Engineer: The target is a bacterial bleomycin resistance protein: MEPLADPDARARSSGSGAIPDGGFSALTPELSVQDLDVSLRFWCDCLGFTVAYDRPAARFAYLVRGKAHVMLCQINGRWDTGELLHPFGRGVNFQILVERLDPILATLEAARWPLFEVPSEAWYRAGPVEAGQRECLVQDPDGYLVRLAEILGQRSPTPPPPARVPEPPRQPAPDSLPTSRRIPQ

The starting minibinder is: SPDEREIERYEDRLEALLERSDDPAVVEQGFALLDSLKARFPDNPRAKKIARYYGIAFQYARWKLAQ

Backbone model:
């Protein structure tokens, strides 16, 4: 029997056709994707999103994970502000706050899904305190960069070394793709 | 360098397997070859980037086959 990881079956059974409890988010990115079924598997099975509603004939789904909302739409030309070349979403990352990072890391490892950047901890100055998060970076099937961040709380600043503040969570240096770019577009 | 040439040969082989990734056995050969690359060059930055790209590509292919 196939594992329960079929995103389309799970999405349909979880109530396509309803707006999210608590309403829409004030900012919801819509990501153009090459294969909606593959993207749903990643965003739902690996990242723990659920489908609030979808429009199957339009190859569209509205995803929620707590307060994080993302729309996925299979490429149809409407949002093409230029040629779409892998990796999609160049220069953008989506930070998604999660209560615990380790369960997501476990699902990614079980799927043999590589990380863009391994988990790390960062503390940065936020006014009179330092704010901390434990984060990792992962690309979705189309290359959209996701920053998964577990908030660690706030603390009194460490005794200062001269003149430096903790940096914000580091954006990974842009990596060149391997010389072959064979993820389908 | 000899390492760069060997890594390039891994990349060529991975690409050839990916072109045939509509076959489940070929997808599993791709993962096995990725494991070999990671074991042989665990600290090489180019090998790490290649492994990331093809790891996503072969998992993408595996999920498409399961549809």
């Amino acid at each position: 029997m196939e594992p329960l990881a079929d995103p389309d079956a799970r999405a349909r059974s979880s109530g396509s056709g309803a707006i999210p409890d608590g309403g829409f988010s004030a900012l919801t990115p819509e990501l153009s994707v090459q294969d909606l079924d593959v993207s749903l598997r990643f965003w739902c099975d690996c990242l723990g999103f659920t489908v609030a509603y979808d429009r199957p004939a339009a190859r569209f789904a509205y995803l929620v994970r707590g307060k994080a909302h993302v729309m996925l739409c299979q490429i149809n030309g409407r949002w093409d502000t230029g040629e779409l070349l892998h990796p999609f979403g160049r220069g953008v990352n989506f930070q998604i706050l999660v209560e615990r990072l380790d369960p997501i890391l476990a699902t990614l490892e079980a799927a043999r899904w590589p990380l863009f950047e391994v988990p790390s901890e960062a503390w940065y100055r936020a006014g009179p305190v330092e704010a901390g998060q434990r984060e990792c970076l992962v690309q979705d099937p189309d290359g959209y960069l996701v920053r998964l961040a577990e908030i660690l709380g706030q603390r009194s600043p460490t005794p200062p070394p001269p003149a430096r503040v903790p940096e914000p969570p580091r954006q990974p240096a842009p990596d060149s793709l391997p010389t072959s770019r064979r993820i389908p577009q | 360098s000899p390492d760069e040439r060997e890594i390039e040969r891994y990349e060529d082989r991975l690409e050839a397997l990916l072109e045939r990734s509509d076959d489940p056995a070929v997808v599993e050969q791709g993962f096995a070859l990725l494991d070999s690359l990671k074991a042989r060059f665990p600290d090489n930055p180019r090998a790490k980037k290649i492994a990331r790209y093809y790891g996503i590509a072969f998992q993408y292919a595996r999920w498409k086959l399961a549809q």

Analyst: All structures and binding outcomes here are predictions, with no experimental measurements behind them.

Engineer: What does p.Tyr60Ser do to the interaction with the target?

Analyst: It is predicted to tighten it greatly. On the binder's third helix, Tyr60 packs against target Val38, Pro141 and Pro184, whereas serine only grazes the target. The binder shifts, its Tyr53 gaining target His86 and its Gln59 losing a hydrogen bond to target Ala111's backbone. Removing the ring may let the helix settle better. This becomes the running best.

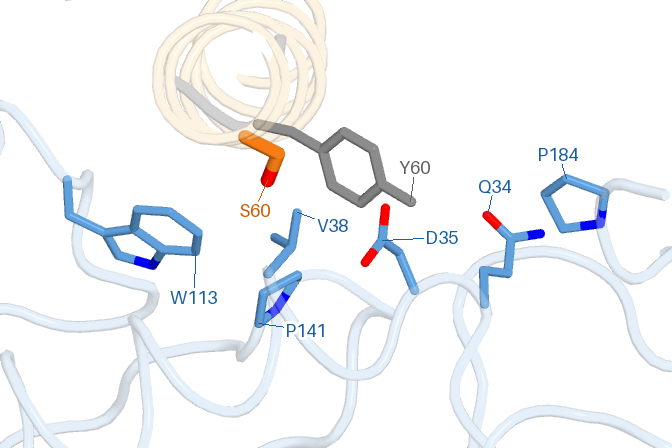
Binder p.Tyr60Ser, old side chain in gray and new in orange, with target residues including Val38, Trp113 and Pro141 in blue. Here and below, any dashes link polar atoms that lie close in one sampled model; the text counts only contacts that most of the models share.

Engineer: Is p.Ile56Leu/p.Ser60Gly/p.Lys64Ser an improvement on the running best?

Analyst: No, a large predicted step backward. Binder Ile56 rests on target Trp113, Pro114, Gln139 and Pro141; in a shifted pose, leucine keeps only Gln139 and picks up His86. Gly60 makes no steady contact, and Ser64 loses lysine's salt bridge to target Asp35. Any of these could contribute.

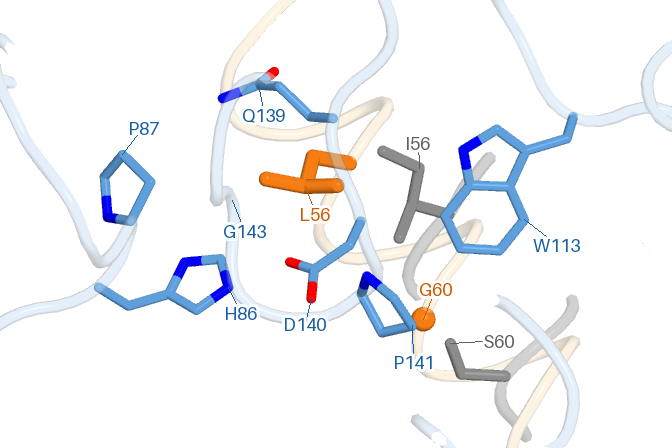
Binder p.Ile56Leu/p.Ser60Gly near target His86, Trp113, Gln139 and Pro141.

Engineer: Is the binder worse after p.Asp35Ala/p.Gln67Glu?

Analyst: Yes, its predicted binding is worse. The binder's own Asp35, on the second helix, forms a salt bridge with target Arg112 that alanine cannot make. At the binder's tip, glutamate replaces a neutral contact with a negative charge beside target Asp37. Both changes look electrostatically unfavorable.

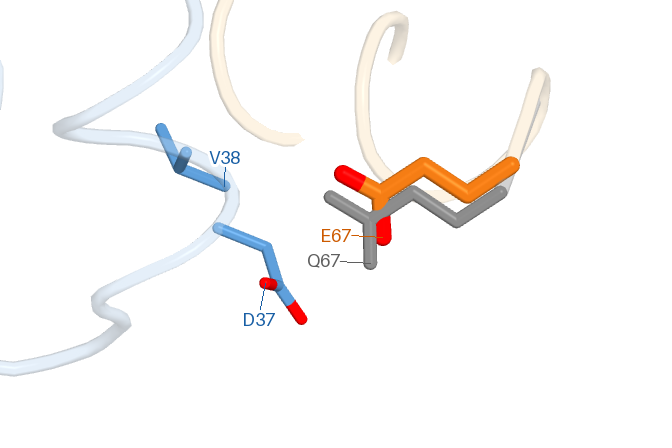
Binder p.Gln67Glu beside target Asp37 and Val38.

Engineer: Is binding lower or higher after p.Phe31Ser/p.Gln59Met/p.Lys64Tyr?

Analyst: Much lower, by prediction. Binder Phe31 lies against target Arg112, and serine gives up that contact. Met59 packs on target Trp113 as glutamine does, while Tyr64 touches target Asp35 without lysine's complementary charge. The pose moves, and the individual effects cannot be separated.

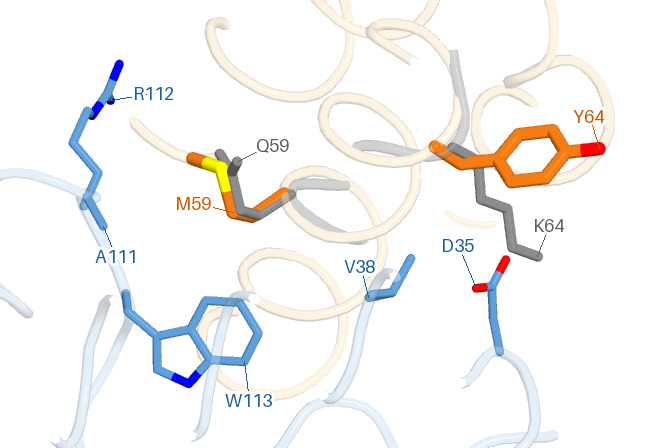
Binder p.Gln59Met/p.Lys64Tyr near target Asp35 and Trp113, with the old binder overlaid on the new pose.

Engineer: True or false: relative to the running best, p.Ile56Thr favors binding.

Analyst: False; it is predicted to disfavor binding strongly. Threonine still meets target Trp113 and Pro114 but loses Gln139 and Pro141, and binder Arg52 slips off Pro114. Although branched like isoleucine, threonine is shorter and more polar, so it probably fills this largely nonpolar patch poorly.

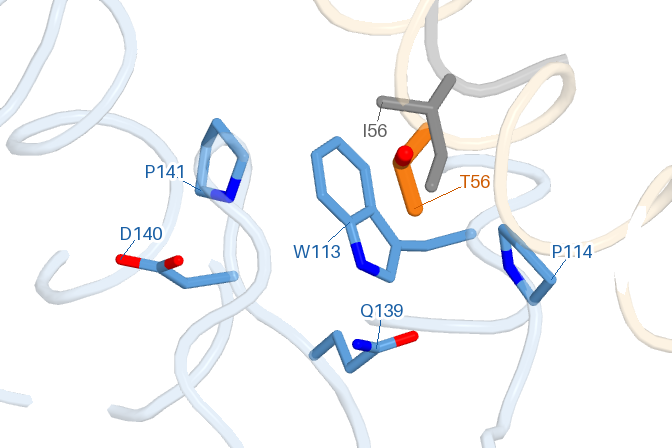
Binder p.Ile56Thr among target Trp113, Pro114, Gln139 and Pro141.

Engineer: How does p.Ser60Phe/p.Trp63Phe/p.Lys64Arg affect the interaction?

Analyst: It loosens it sharply in the prediction. Binder Phe60 brings a ring against target Gln34, Asp35, Val38 and Pro141. Phe63 keeps tryptophan's packing on target Arg41, Phe42, Cys46 and Trp113, while Arg64 loses the salt bridge to target Asp35. The pose shifts. Renewed bulk at binder position 60 is a plausible cause, though it is not isolated.

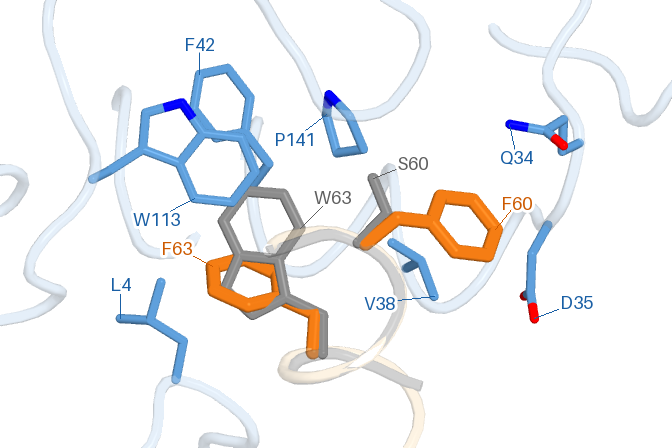
Binder p.Ser60Phe/p.Trp63Phe near target Val38, Phe42, Trp113 and Pro141, with the old binder overlaid on the new pose.

Engineer: Does p.Lys64Asn improve on the running best?

Analyst: No, it is a major predicted setback. The salt bridge to target Asp35 disappears, and asparagine only brushes that residue, Val38 and Arg41. The binder repositions, and new contacts from its Trp63 and Gln67 to target Arg41 evidently fail to compensate. Length, positive charge or both may matter here.

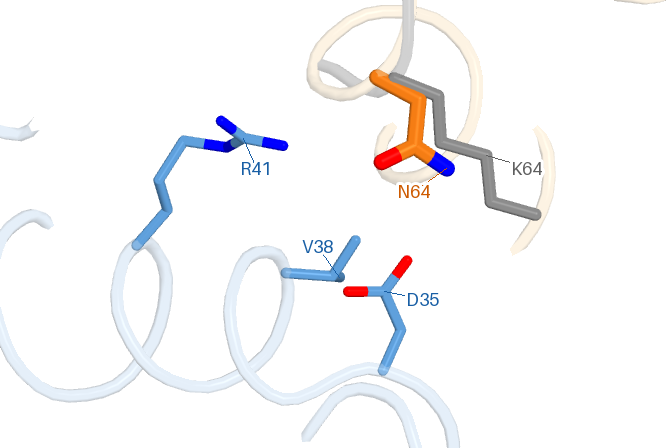
Binder p.Lys64Asn near target Asp35, Val38 and Arg41.

Engineer: Does p.Ile56Gly make it a worse binder?

Analyst: Yes, far worse by prediction. Glycine removes the side chain resting on target Trp113, Pro114, Gln139 and Pro141, and it can also destabilize a helix. No reliable bound arrangement emerges, so the new contacts cannot be described.

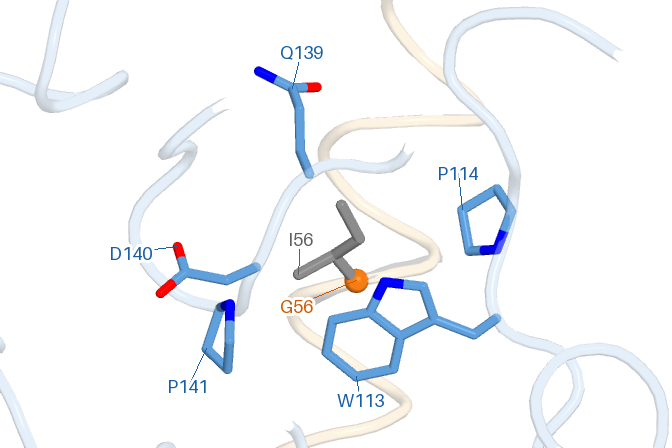
Binder p.Ile56Gly laid onto the earlier design's pose, near target Trp113, Pro114, Gln139 and Pro141.

Engineer: Does binding rise or fall with p.Arg52Met/p.Gly55Lys/p.Ile56Ser?

Analyst: It is predicted to fall. Binder Met52 keeps target Phe116 but loses arginine's contact with Pro114 and hydrogen bond to Gln139. Ser56 leaves isoleucine's patch to hydrogen-bond with target His86. Lys55, where glycine offered little, packs on target Pro114 and bonds to Leu115's backbone. These new contacts in a shifted pose may soften the loss.

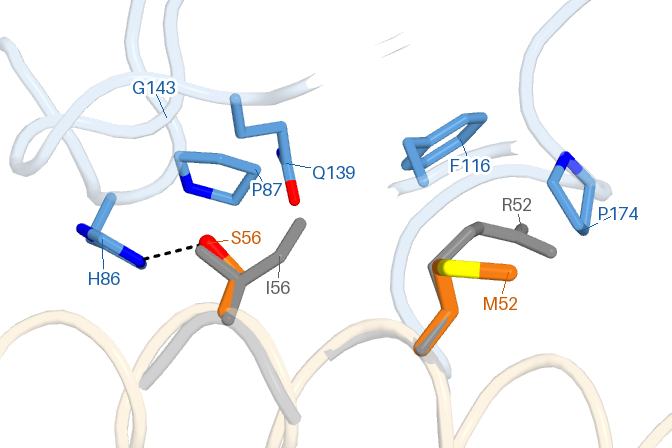
Binder p.Arg52Met/p.Ile56Ser near target His86, Phe116 and Gln139, with the old binder overlaid on the new pose.

Engineer: True or false: p.Phe31Leu/p.Ser60Tyr favors binding.

Analyst: False; predicted binding suffers greatly. Binder Leu31 scarcely reaches target Arg112, where phenylalanine packs. Tyr60 presses on target Gln34, Asp35, Val38 and Pro141, the pose shifts, and binder Asp35 loses its salt bridge to Arg112. This again suggests that a ring at position 60 fits badly, although Leu31 may share the blame.

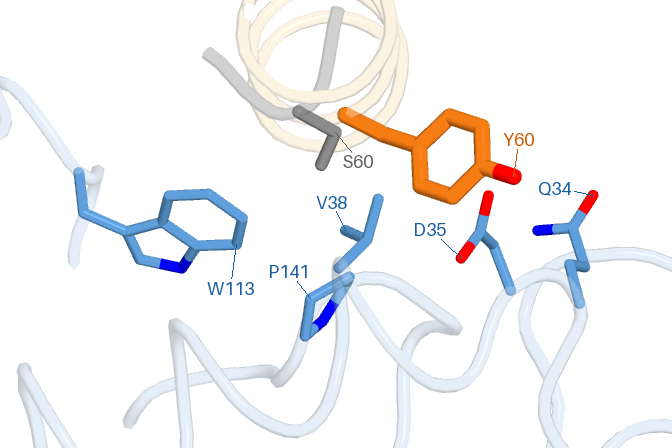
Binder p.Ser60Tyr against target Gln34, Asp35, Val38 and Pro141.

Engineer: What does p.Arg52Ile do to the interaction?

Analyst: Nothing notable; it is predicted to hold. Isoleucine retains target Pro114 but gives up arginine's packing on Phe116 and hydrogen bond to Gln139. Those contacts appear dispensable, so the running best keeps Arg52 without clearly needing it.

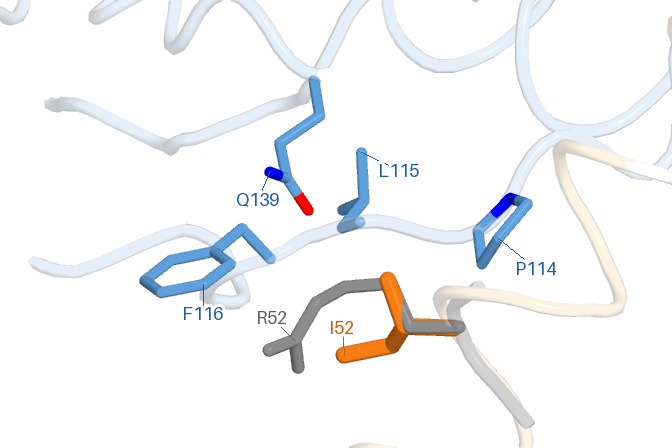
Binder p.Arg52Ile beside target Pro114, Phe116 and Gln139.

Engineer: Is p.Phe31Trp/p.Lys49Ala/p.Gln67Tyr an improvement?

Analyst: No, the prediction is roughly equal. Despite a shift in pose, binder Trp31 packs on target Arg112 and Tyr67 on target Asp37, as their predecessors do. Neither lysine nor alanine at binder position 49 makes steady contact. The larger rings seem tolerated.

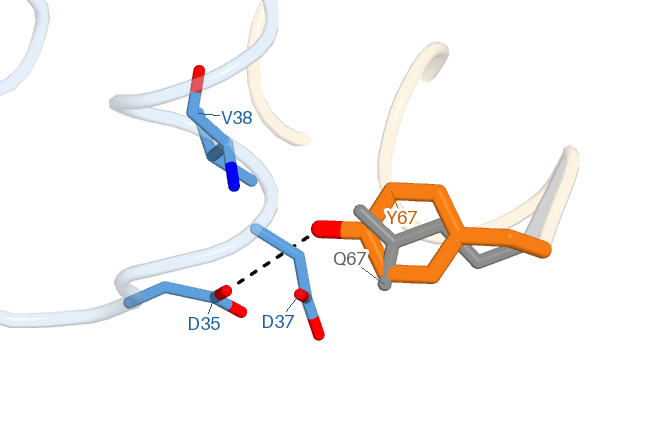
Binder p.Gln67Tyr near target Asp35, Asp37 and Val38, with the old binder overlaid on the new pose.

Engineer: Is the binder worse with p.Phe31Trp/p.Asp35Gln/p.Gln67Asn?

Analyst: Yes, it is predicted to bind worse. Binder Trp31 preserves the packing on target Arg112, but neutral Gln35 loses the salt bridge to it. The shorter Asn67 only skims target Asp37 and Arg41. Since Trp31 appears tolerated, suspicion falls on the other replacements.

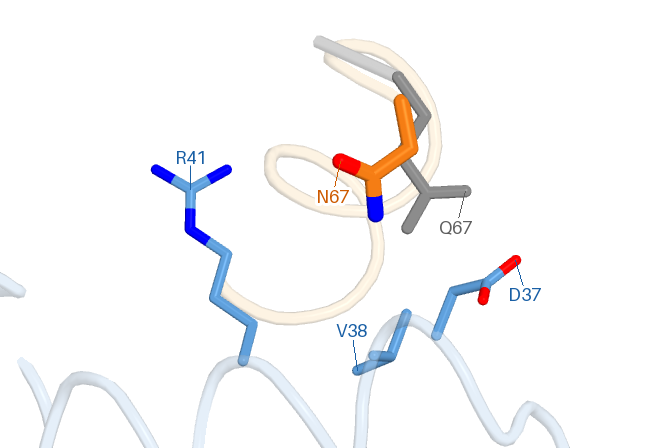
Binder p.Gln67Asn near target Asp37, Val38 and Arg41.

Engineer: Is binding lower or higher with p.Lys64Arg alone?

Analyst: Neither; the prediction is essentially unchanged. Arginine only lightly touches target Asp35 and Val38, without lysine's salt bridge. Set beside the asparagine result, this suggests that a long, positive side chain matters more than that particular bridge.

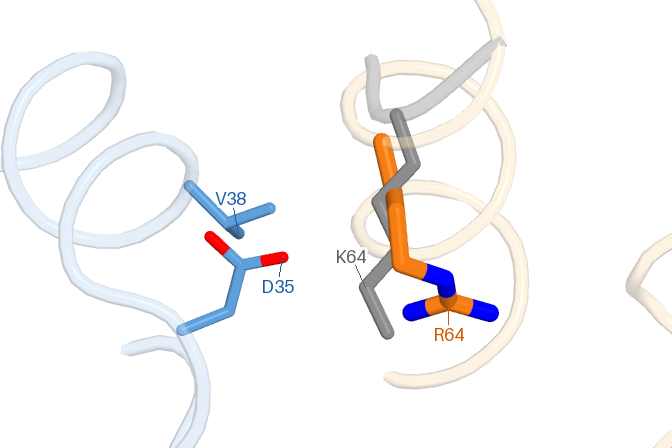
Binder p.Lys64Arg beside target Asp35 and Val38.

Engineer: True or false: p.Phe31Leu/p.Lys49Arg/p.Trp63Ala favors binding.

Analyst: False; it is expected to weaken binding severely. Binder Ala63 loses tryptophan's packing on target Arg41, Phe42, Cys46 and Trp113, making just a backbone hydrogen bond to Arg41. Leu31 loosens the contact with target Arg112, while Arg49 gains Pro178 as the pose shifts. Emptying the pocket around position 63 is probably costly, though not tested alone.

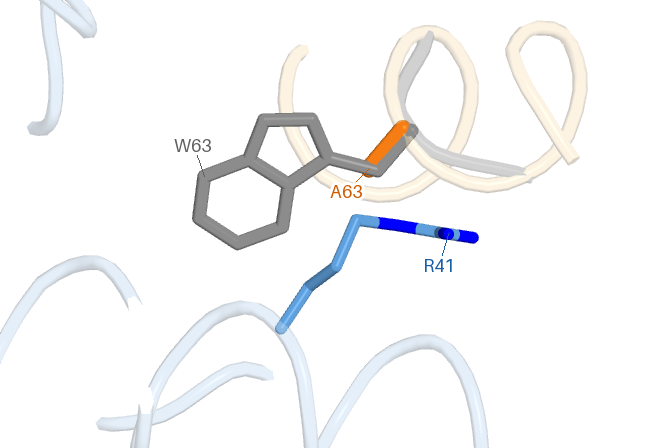
Binder p.Trp63Ala near target Arg41, with the old binder overlaid on the new pose.

Engineer: What happens to the interaction with p.Glu11Met/p.Gln59Gly/p.Lys64Arg?

Analyst: It is predicted to tighten. Binder position 11, on the first helix, has no steady target contact either way. Gly59 gives up most of glutamine's packing on target Trp113, and Arg64 trades the salt bridge to target Asp35 for packing on Val38. Arg64 alone is neutral, which points to the other replacements or the combination, but the contacts do not explain the gain. All three carry into the new running best.

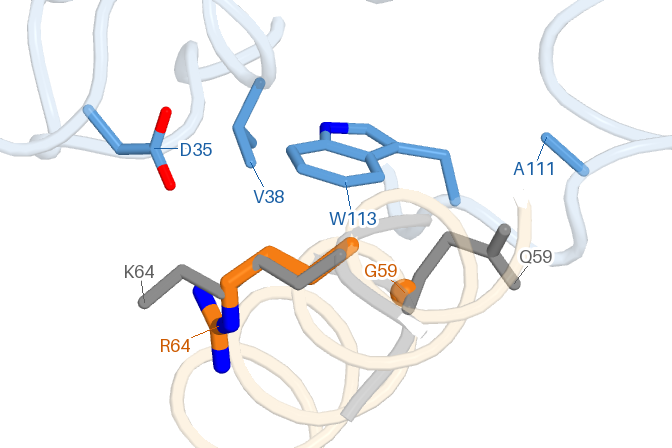
Binder p.Gln59Gly/p.Lys64Arg near target Asp35, Val38, Ala111 and Trp113.

Engineer: Does p.Arg62Ser/p.Trp63Phe improve on that running best?

Analyst: Yes, it is a predicted improvement. Binder Ser62 removes a positive charge near target Arg112, whose salt bridge passes from binder Asp35 to Glu28. Phe63 keeps tryptophan's partners, target Arg41, Phe42, Cys46 and Trp113, and adds Val38 and Ala111. Less repulsion, a better-fitting ring or both could be responsible. The running best takes both replacements.

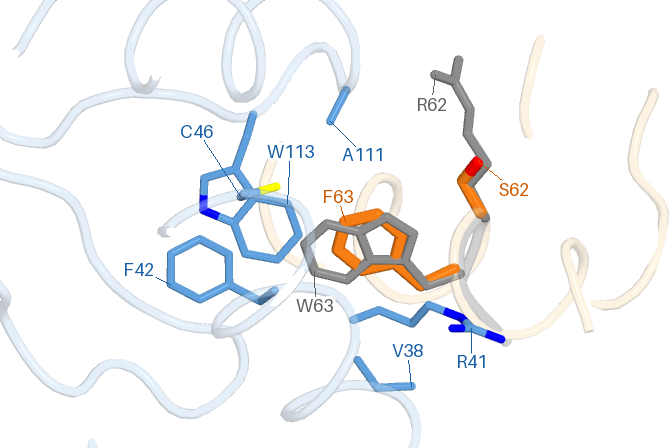
Binder p.Arg62Ser/p.Trp63Phe near target Val38, Arg41, Phe42, Cys46, Ala111 and Trp113, with the old binder overlaid on the new pose.

Engineer: Is the binder worse after p.Ile50Ser?

Analyst: No, predicted binding is about the same. Neither side chain at this third-helix position touches the target steadily, which probably explains the indifference. Ile50 stays.

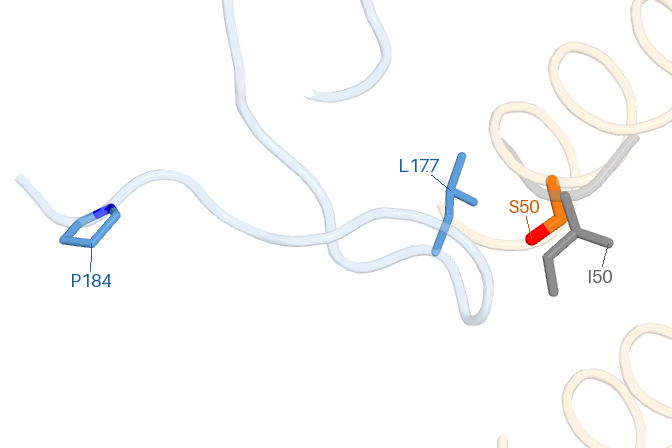
Binder p.Ile50Ser with target Leu177 and Pro184.

Engineer: Which candidate is best overall?

Analyst: The one carrying p.Glu11Met/p.Gln59Gly/p.Tyr60Ser/p.Arg62Ser/p.Trp63Phe/p.Lys64Arg. It is predicted to bind far better than the start, with a confidently modelled interface.

Its sequence is: SPDEREIERYMDRLEALLERSDDPAVVEQGFALLDSLKARFPDNPRAKKIARYYGIAFGSASFRLAQ

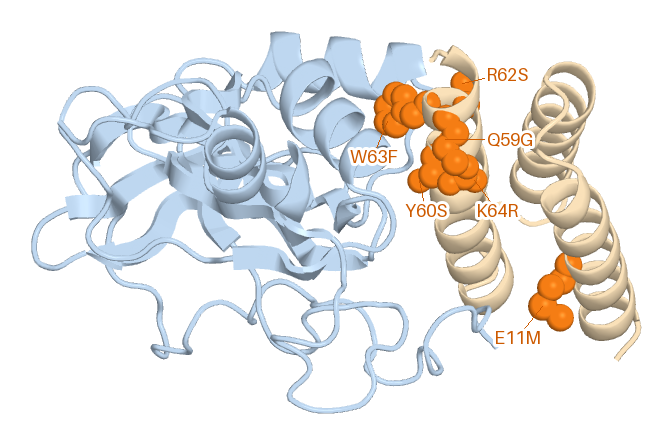
The final complex, with the target pale blue, the binder pale orange and side chains that differ from the start as orange spheres.

Engineer: What does this target want from a binder?

Analyst: The predictions favor nonpolar anchors on the binder's third helix: isoleucine at 56 against target Trp113, Pro114, Gln139 and Pro141, and an aromatic ring at 63 against target Phe42, Cys46 and Trp113. Between them, they favor a small serine at 60, and just beyond, a long, positive side chain at 64 near target Asp35 and Val38. Binder Tyr53 also rests on target His86, Arg181 and Ile183, though it is never varied.

Around target Arg112, they favor an aromatic residue at binder position 31, an acidic partner at 28 or 35, and possibly no positive charge at 62, although that evidence comes from combined replacements. Binder positions 50 and 52 look more forgiving.

The predictions argue against shrinking either anchor to a small residue, placing a ring at 60, or using a short, neutral side chain at 64. An acid at 67, beside target Asp37, is also suspect.